# Binder Variants Against an Actinomycetes Transcriptional Regulator

The target was a transcriptional regulator from Actinomycetes, of which the sequence below may be a single domain.

Target sequence: MIADDKGAVPRGYRFADHVPYDTPDDLSELQGPTSGIVRVGPHIDTSQDPTYDLADASDLIALYSAVVRAGSADDHRRLLDRATLERLWPDLVLPHRCRETWTAHFPRLRTLGLRALSV

Starting minibinder, 71 residues and the first reference: MKKVKGILEDDYGNYYLHILEVPDEPPIPNKVYFIKDEKLVEKLKKNYGKFVIIKEDKFALFLEEILEILD

Backbone model:
Amino acid sequence: MIADDKGAVPRGYRFADHVPYDTPDDLSELQGPTSGIVRVGPHIDTSQDPTYDLADASDLIALYSAVVRAGSADDHRRLLDRATLERLWPDLVLPHRCRETWTAHFPRLRTLGLRALSV
Amino acid sequence: MKKVKGILEDDYGNYYLHILEVPDEPPIPNKVYFIKDEKLVEKLKKNYGKFVIIKEDKFALFLEEILEILD
């Protein structure tokens, strides 16, 4: 029932309802870089220049949003820092189901709230 | 700019294009473009299932423009 279903896509399928989101096992595992320039692989960002300056707030929000949404647990451990994730969490640009997956697994994130998304 | 096909979804009042295909690039799991401009939302509703050529913002989080709709 909760298992991933990566089989055929039936008619009437809402893709968002069936997309699995990965998470780390525990937030304490998140000991990624907090400064400098980070480059990510094409499974996370296929833009022309997939590099992020961790000193730039916009870059940092964009990196964390992309890695949370599209990263594996290994990507999360390599690229995210716990304190930084907790600080940015209200501002991350994520689909609702992605947020729900993470806050269900990590209730600490739920208490940090969500800034109204002014997209 | 990119050629994409996706499903327009309403995420609790925030519309996004959930990407299914990017023929010229490797797929990114769970890729979405959030959409601020209601005119783009309406255009996508009218052209469900078609490939579109889009302009994305700097970090590919938002859909900025639909440049072309492909039949």

All structures and binding effects described here were computed, and none was measured.

## Binder position 59 and the third strand

The first variant carried the substitution F59Y. In the starting design, F59 lay in a binder loop, where its ring rested against Y52, D59 and A62 of the target. The variant ranked far better than the reference and replaced it. Y59 kept its contacts with D59 and A62, added one with S58, and formed hydrogen bonds to both the side chain and the backbone of D59. The likely reason is polarity: tyrosine keeps an aromatic ring but adds a hydroxyl that can hydrogen-bond beside an acidic target residue.

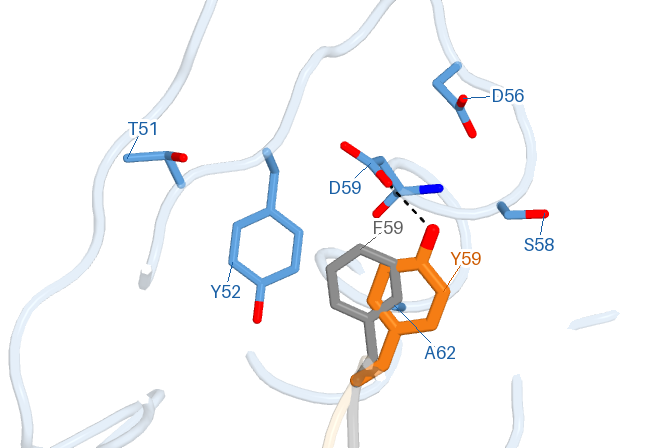
Close-up of F59Y, with the old side chain in gray, the new one in orange and target residues T51, Y52, D56, S58, D59 and A62 in blue. The close-ups each come from a single predicted structure, whose polar contacts are dashed; the description keeps to bonds found in a majority of the models.

The next variant tested F34Y on the binder's third strand. The phenylalanine of the reference sat against V93, L94 and P95, a largely apolar stretch of target loop. With tyrosine, predicted binding was weaker, and the reference was retained. Y34 gained a hydrogen bond to the backbone of L94 but kept side-chain packing only with V93, and the binder's F62 lost its own contact with V93. The added hydroxyl probably suited these apolar neighbors poorly, and the new hydrogen bond did not make up for it.

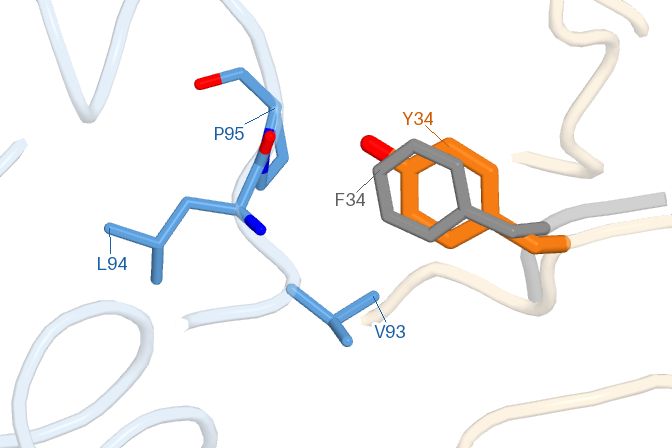
Close-up of F34Y with target residues V93, L94 and P95.

Two substitutions were then combined, V32K and L61F. V32, also on the third strand, touched P95 of the target, while L61, in a loop near the binder's C-terminus, lay against A62 and V93. The double variant scored far below the reference and was not carried forward. The model did not settle on a reliable placement for it, so no new contacts can be read. A charged lysine in place of an apolar valine beside proline may have contributed, as may the bulkier ring at position 61, but the pair cannot be separated.

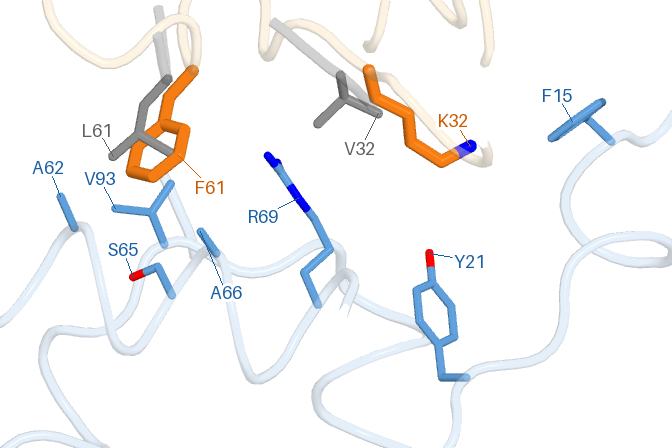
Close-up of L61F and V32K with target residues F15, Y21, A62, S65, A66, R69 and V93.

## The first strand and the patch around V93

D11V altered the binder's first strand. In the reference, D11 contacted P95 and H96 and hydrogen-bonded to the backbone of H96. Predicted affinity decreased sharply, and the reference stood. V11 still touched H96, but the hydrogen bond and the P95 contact were gone. The binder also settled differently on the target, with Y16 losing P95 and H18 losing F15 and V19. Valine's side chain cannot form hydrogen bonds, which is a probable source of the loss.

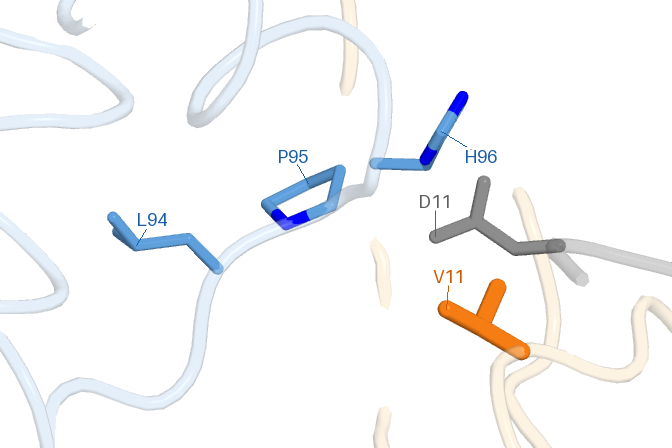
Close-up of D11V with target residues L94, P95 and H96.

At position 62, in the C-terminal loop, the substitution was F62Y. F62 of the reference packed against V93 of the target. The variant ranked worse, leaving the reference in place. Y62 retained only marginal contact with V93, and the binder's I28 lost its contact with D45. A polar hydroxyl next to an aliphatic valine is a plausible cause.

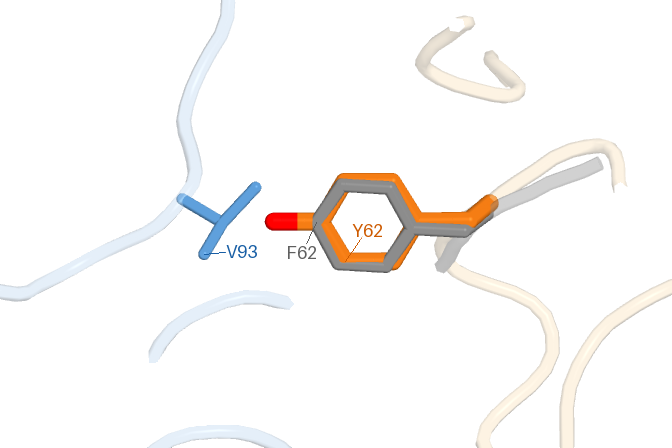
Close-up of F62Y with target residue V93.

Position 34 was revisited with F34E, again replacing the phenylalanine that covered V93, L94 and P95. The modelled interaction became much weaker, and F34 was kept. E34 touched V93 alone. The binder's placement moved: Y16 picked up L94, including a hydrogen bond to its backbone, and V32 reached R69, while I7 and L20 both lost F15. A negative charge against this mostly apolar surface is likely to be unfavorable. Tyrosine had cost less here than glutamate, in keeping with a site that prefers an uncharged aromatic ring.

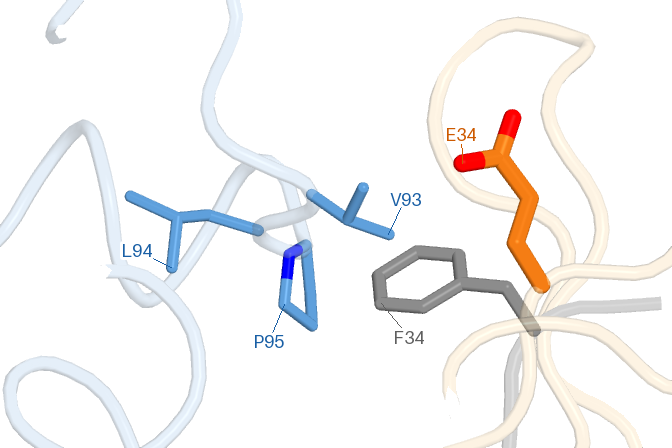
Close-up of F34E with target residues V93, L94 and P95.

## The loop leading into the third strand

I28D changed a loop residue that, in the reference, packed against H43, D45 and T46 of the target. The variant ranked far worse and was set aside. D28 made only slight contact with H43 and R69, and the neighboring P29 lost its backbone hydrogen bond to R69. Aspartate gives up the apolar surface of isoleucine and brings a negative charge near the target's own D45, which probably explains much of the drop.

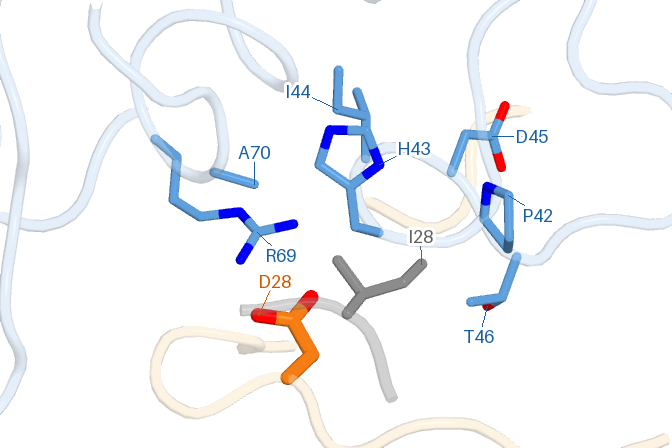
Close-up of I28D with target residues P42, H43, I44, D45, T46, R69 and A70.

The same isoleucine was next replaced by a basic residue, I28K. This variant also scored below the reference, though by less than I28D, and was not adopted. K28 touched P42 and T46 but no longer H43 or D45. Elsewhere, E9 gained R14, N30 gained A70 and A60 gained S47. Against these, E25 lost its hydrogen bond to T46, P29 its backbone hydrogen bond to R69, and N30 its hydrogen bond to the backbone of P20. Both charged replacements at position 28 fell short, which suggests that the apolar side chain matters here.

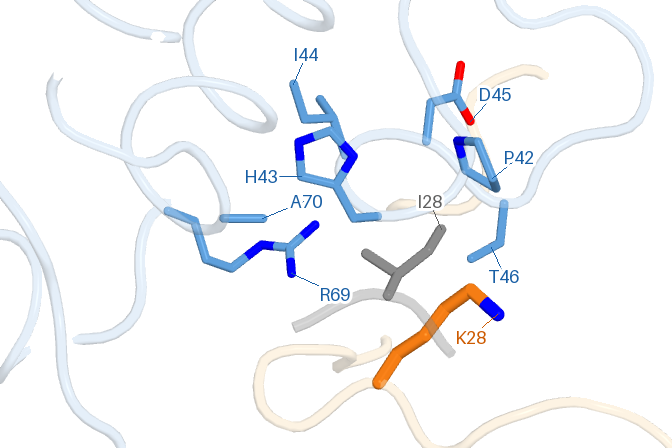
Close-up of I28K with target residues P42, H43, I44, D45, T46, R69 and A70.

P26I addressed a residue slightly earlier in the loop. P26 had only a glancing contact with T46 of the target. Predicted binding was weaker with isoleucine, and P26 was retained. I26 made the same slight contact with T46, so the interface contacts do not explain the result.

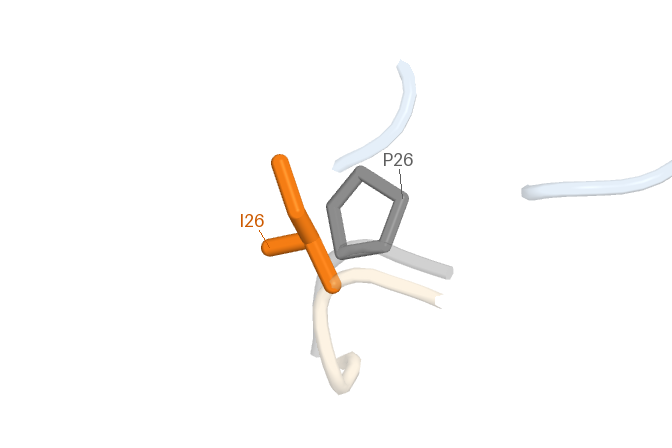
Close-up of P26I, with no target residue close enough to be drawn.

## The loop residue beside H96

Y12F removed a hydroxyl from a binder loop residue whose ring lay against H96 of the target. The variant ranked worse, and Y12 was kept. F12 packed against H96 just as the tyrosine had, and no hydrogen bond had been modelled for Y12. The missing hydroxyl is the sole chemical difference, but the contacts do not show why it should matter.

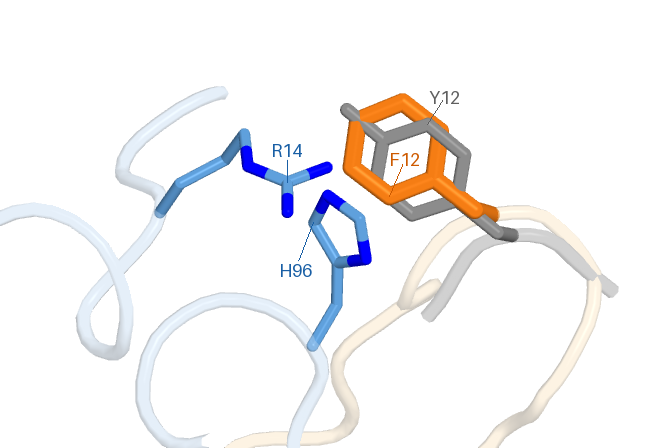
Close-up of Y12F with target residues R14 and H96.

## The loop facing D22 and R69

P29R introduced a charged side chain into the loop before the third strand. P29 had touched H43 of the target and made a backbone hydrogen bond to R69. The variant scored far above the reference and became the new one. R29 formed a salt bridge with D22, while F62 moved its contact from V93 to V119. Attraction between the positive arginine and the negative aspartate is the most direct explanation, even though the contacts P29 had made were no longer seen.

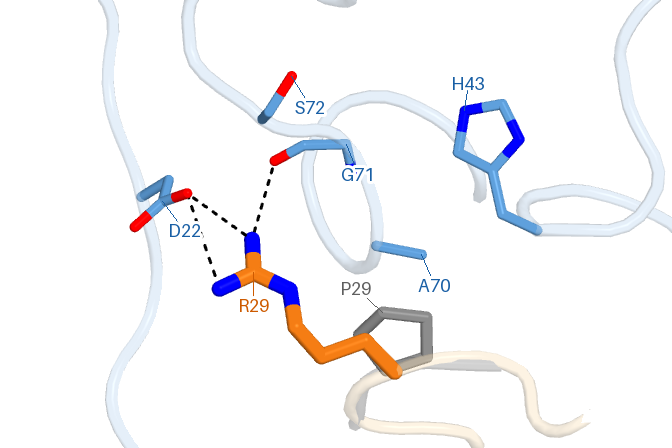
Close-up of P29R with target residues D22, H43, A70, G71 and S72.

In this updated reference, K31P replaced a lysine whose positive charge sat close to that of the target's R69. The variant ranked far worse and was dropped. P31 lay at the margin of R69. R29 gained a backbone hydrogen bond with H43 and a contact with A70, and V32 gained R69. Removing a like charge might have been expected to help, so the contacts leave this outcome unexplained.

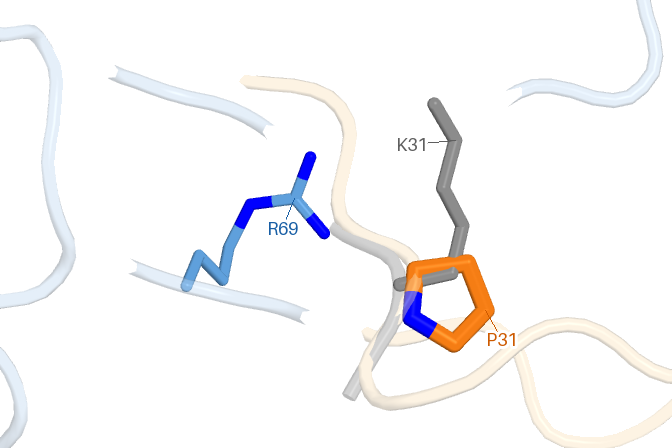
Close-up of K31P with target residue R69.

N30Y placed a large aromatic residue between R29 and K31. N30 had packed against V19 and Y21, hydrogen-bonded to the backbone of P20, and made a backbone hydrogen bond to R69. Predicted affinity decreased greatly, so N30 remained. Y30 kept both hydrogen bonds and the V19 contact and added P20, but lost Y21. E9 gained packing and a hydrogen bond to the backbone of F15, whereas H18 lost V19, I28 lost D45 and R29 lost its packing against D22. The larger side chain may have crowded the neighboring contacts.

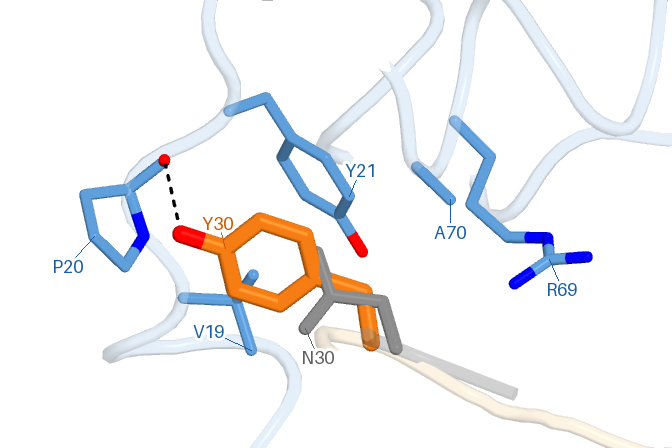
Close-up of N30Y with target residues V19, P20, Y21, R69 and A70.

## The first strand together with position 29

Another variant paired E9F with R29Y. E9, on the first strand, had lain against A16 of the target, and R29 held the salt bridge with D22. The pair scored far below the reference, which was left unchanged. F9 made slight contact with A3, and Y29 with A70. V32 gained R69 and F62 gained V93, but I28 lost H43 and D45, and L61 lost A62. Neutral tyrosine cannot form a salt bridge with D22, a likely part of the loss, although the share due to E9F is unknown.

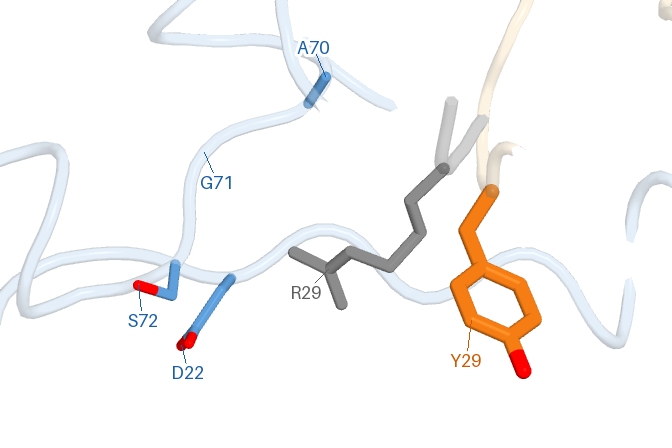
Close-up of R29Y with target residues D22, A70, G71 and S72.

## The C-terminal loop

Y59D returned to position 59, where the reference tyrosine contacted Y52, S58, D59 and A62 and hydrogen-bonded to D59. The variant ranked about level with the reference and was not carried forward. D59 of the binder hydrogen-bonded to S58 and touched A62, but its negative charge lay near the target's D59. R29 lost its packing against D22 while gaining A70 and a backbone hydrogen bond with H43; F34 gained L117 and F62 lost V119. The new hydrogen bond may have offset the like charges.

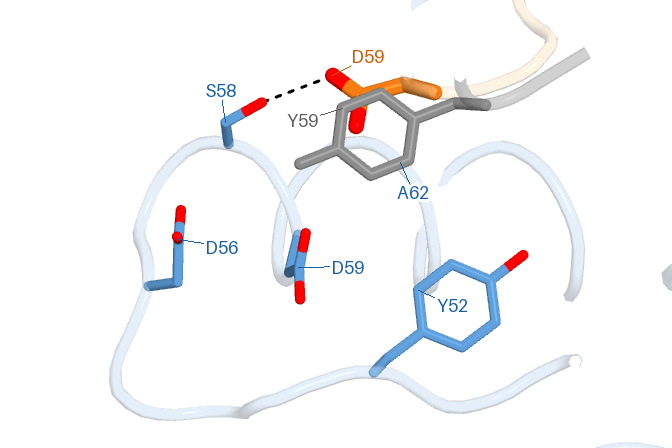
Close-up of Y59D with target residues Y52, D56, S58, D59 and A62.

The last variant combined I7L and L61I. I7, on the first strand, packed against F15 of the target, and L61 packed against A62. The modelled interaction became stronger, and both substitutions were carried forward. L7 kept F15, and I61 covered V93 as well as A62. R29 gained a backbone hydrogen bond to R69 but lost its packing against D22; F34 gained L117 and F62 lost V119. The broader apolar contact at position 61 may have helped, but the two changes were not tested apart.

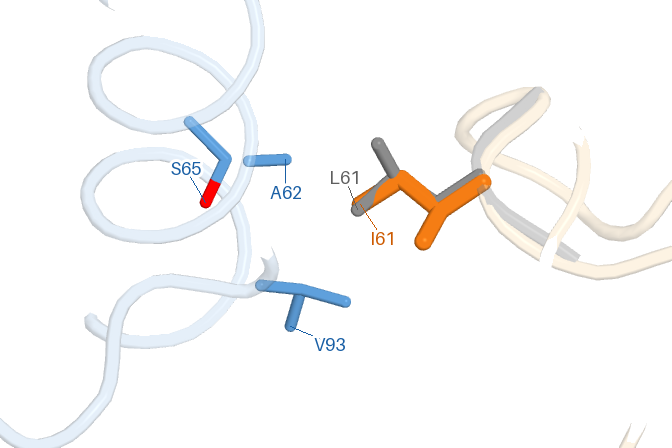
Close-up of L61I with target residues A62, S65 and V93.

## The final interface

The last variant was the best overall. It differed from the starting design by I7L, P29R, F59Y and L61I, and ranked far better.

Final design: MKKVKGLLEDDYGNYYLHILEVPDEPPIRNKVYFIKDEKLVEKLKKNYGKFVIIKEDKYAIFLEEILEILD

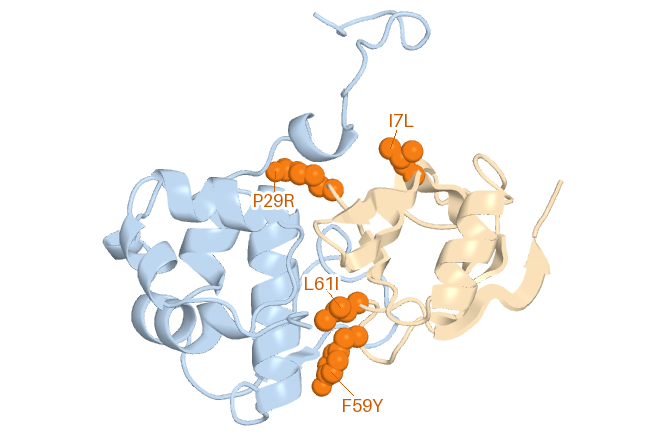
The whole final complex, with the target in pale blue, the binder in pale orange and the side chains that differ from the start as orange spheres.

## What this target wants from a binder

The predictions favor an apolar, aromatic residue at binder position 34, facing V93, L94 and P95: phenylalanine outranked both tyrosine and glutamate. Phenylalanine was also preferred to tyrosine at position 62. Position 28 favors isoleucine over either charge tested, beside H43, D45 and T46.

Polar groups pay off at specific points. At position 11, aspartate, which hydrogen-bonds to the backbone of H96, was strongly preferred to valine. At position 59, tyrosine outranked phenylalanine, and aspartate did about as well as tyrosine, so a side chain able to hydrogen-bond near S58 and D59 seems useful. Arginine at position 29 can pair with D22 and was far better than proline; tyrosine there did badly, but only alongside E9F.

N30 and K31 are best left alone on this evidence, as are P26 and Y12, although the contacts do not explain the results at 12, 26 or 31. Leucine at position 7 and isoleucine at 61 were favored as a pair, with their separate contributions unresolved. The things to avoid are charge or added polarity against the V93–P95 stretch, loss of the hydrogen bond to H96, and bulk at position 30.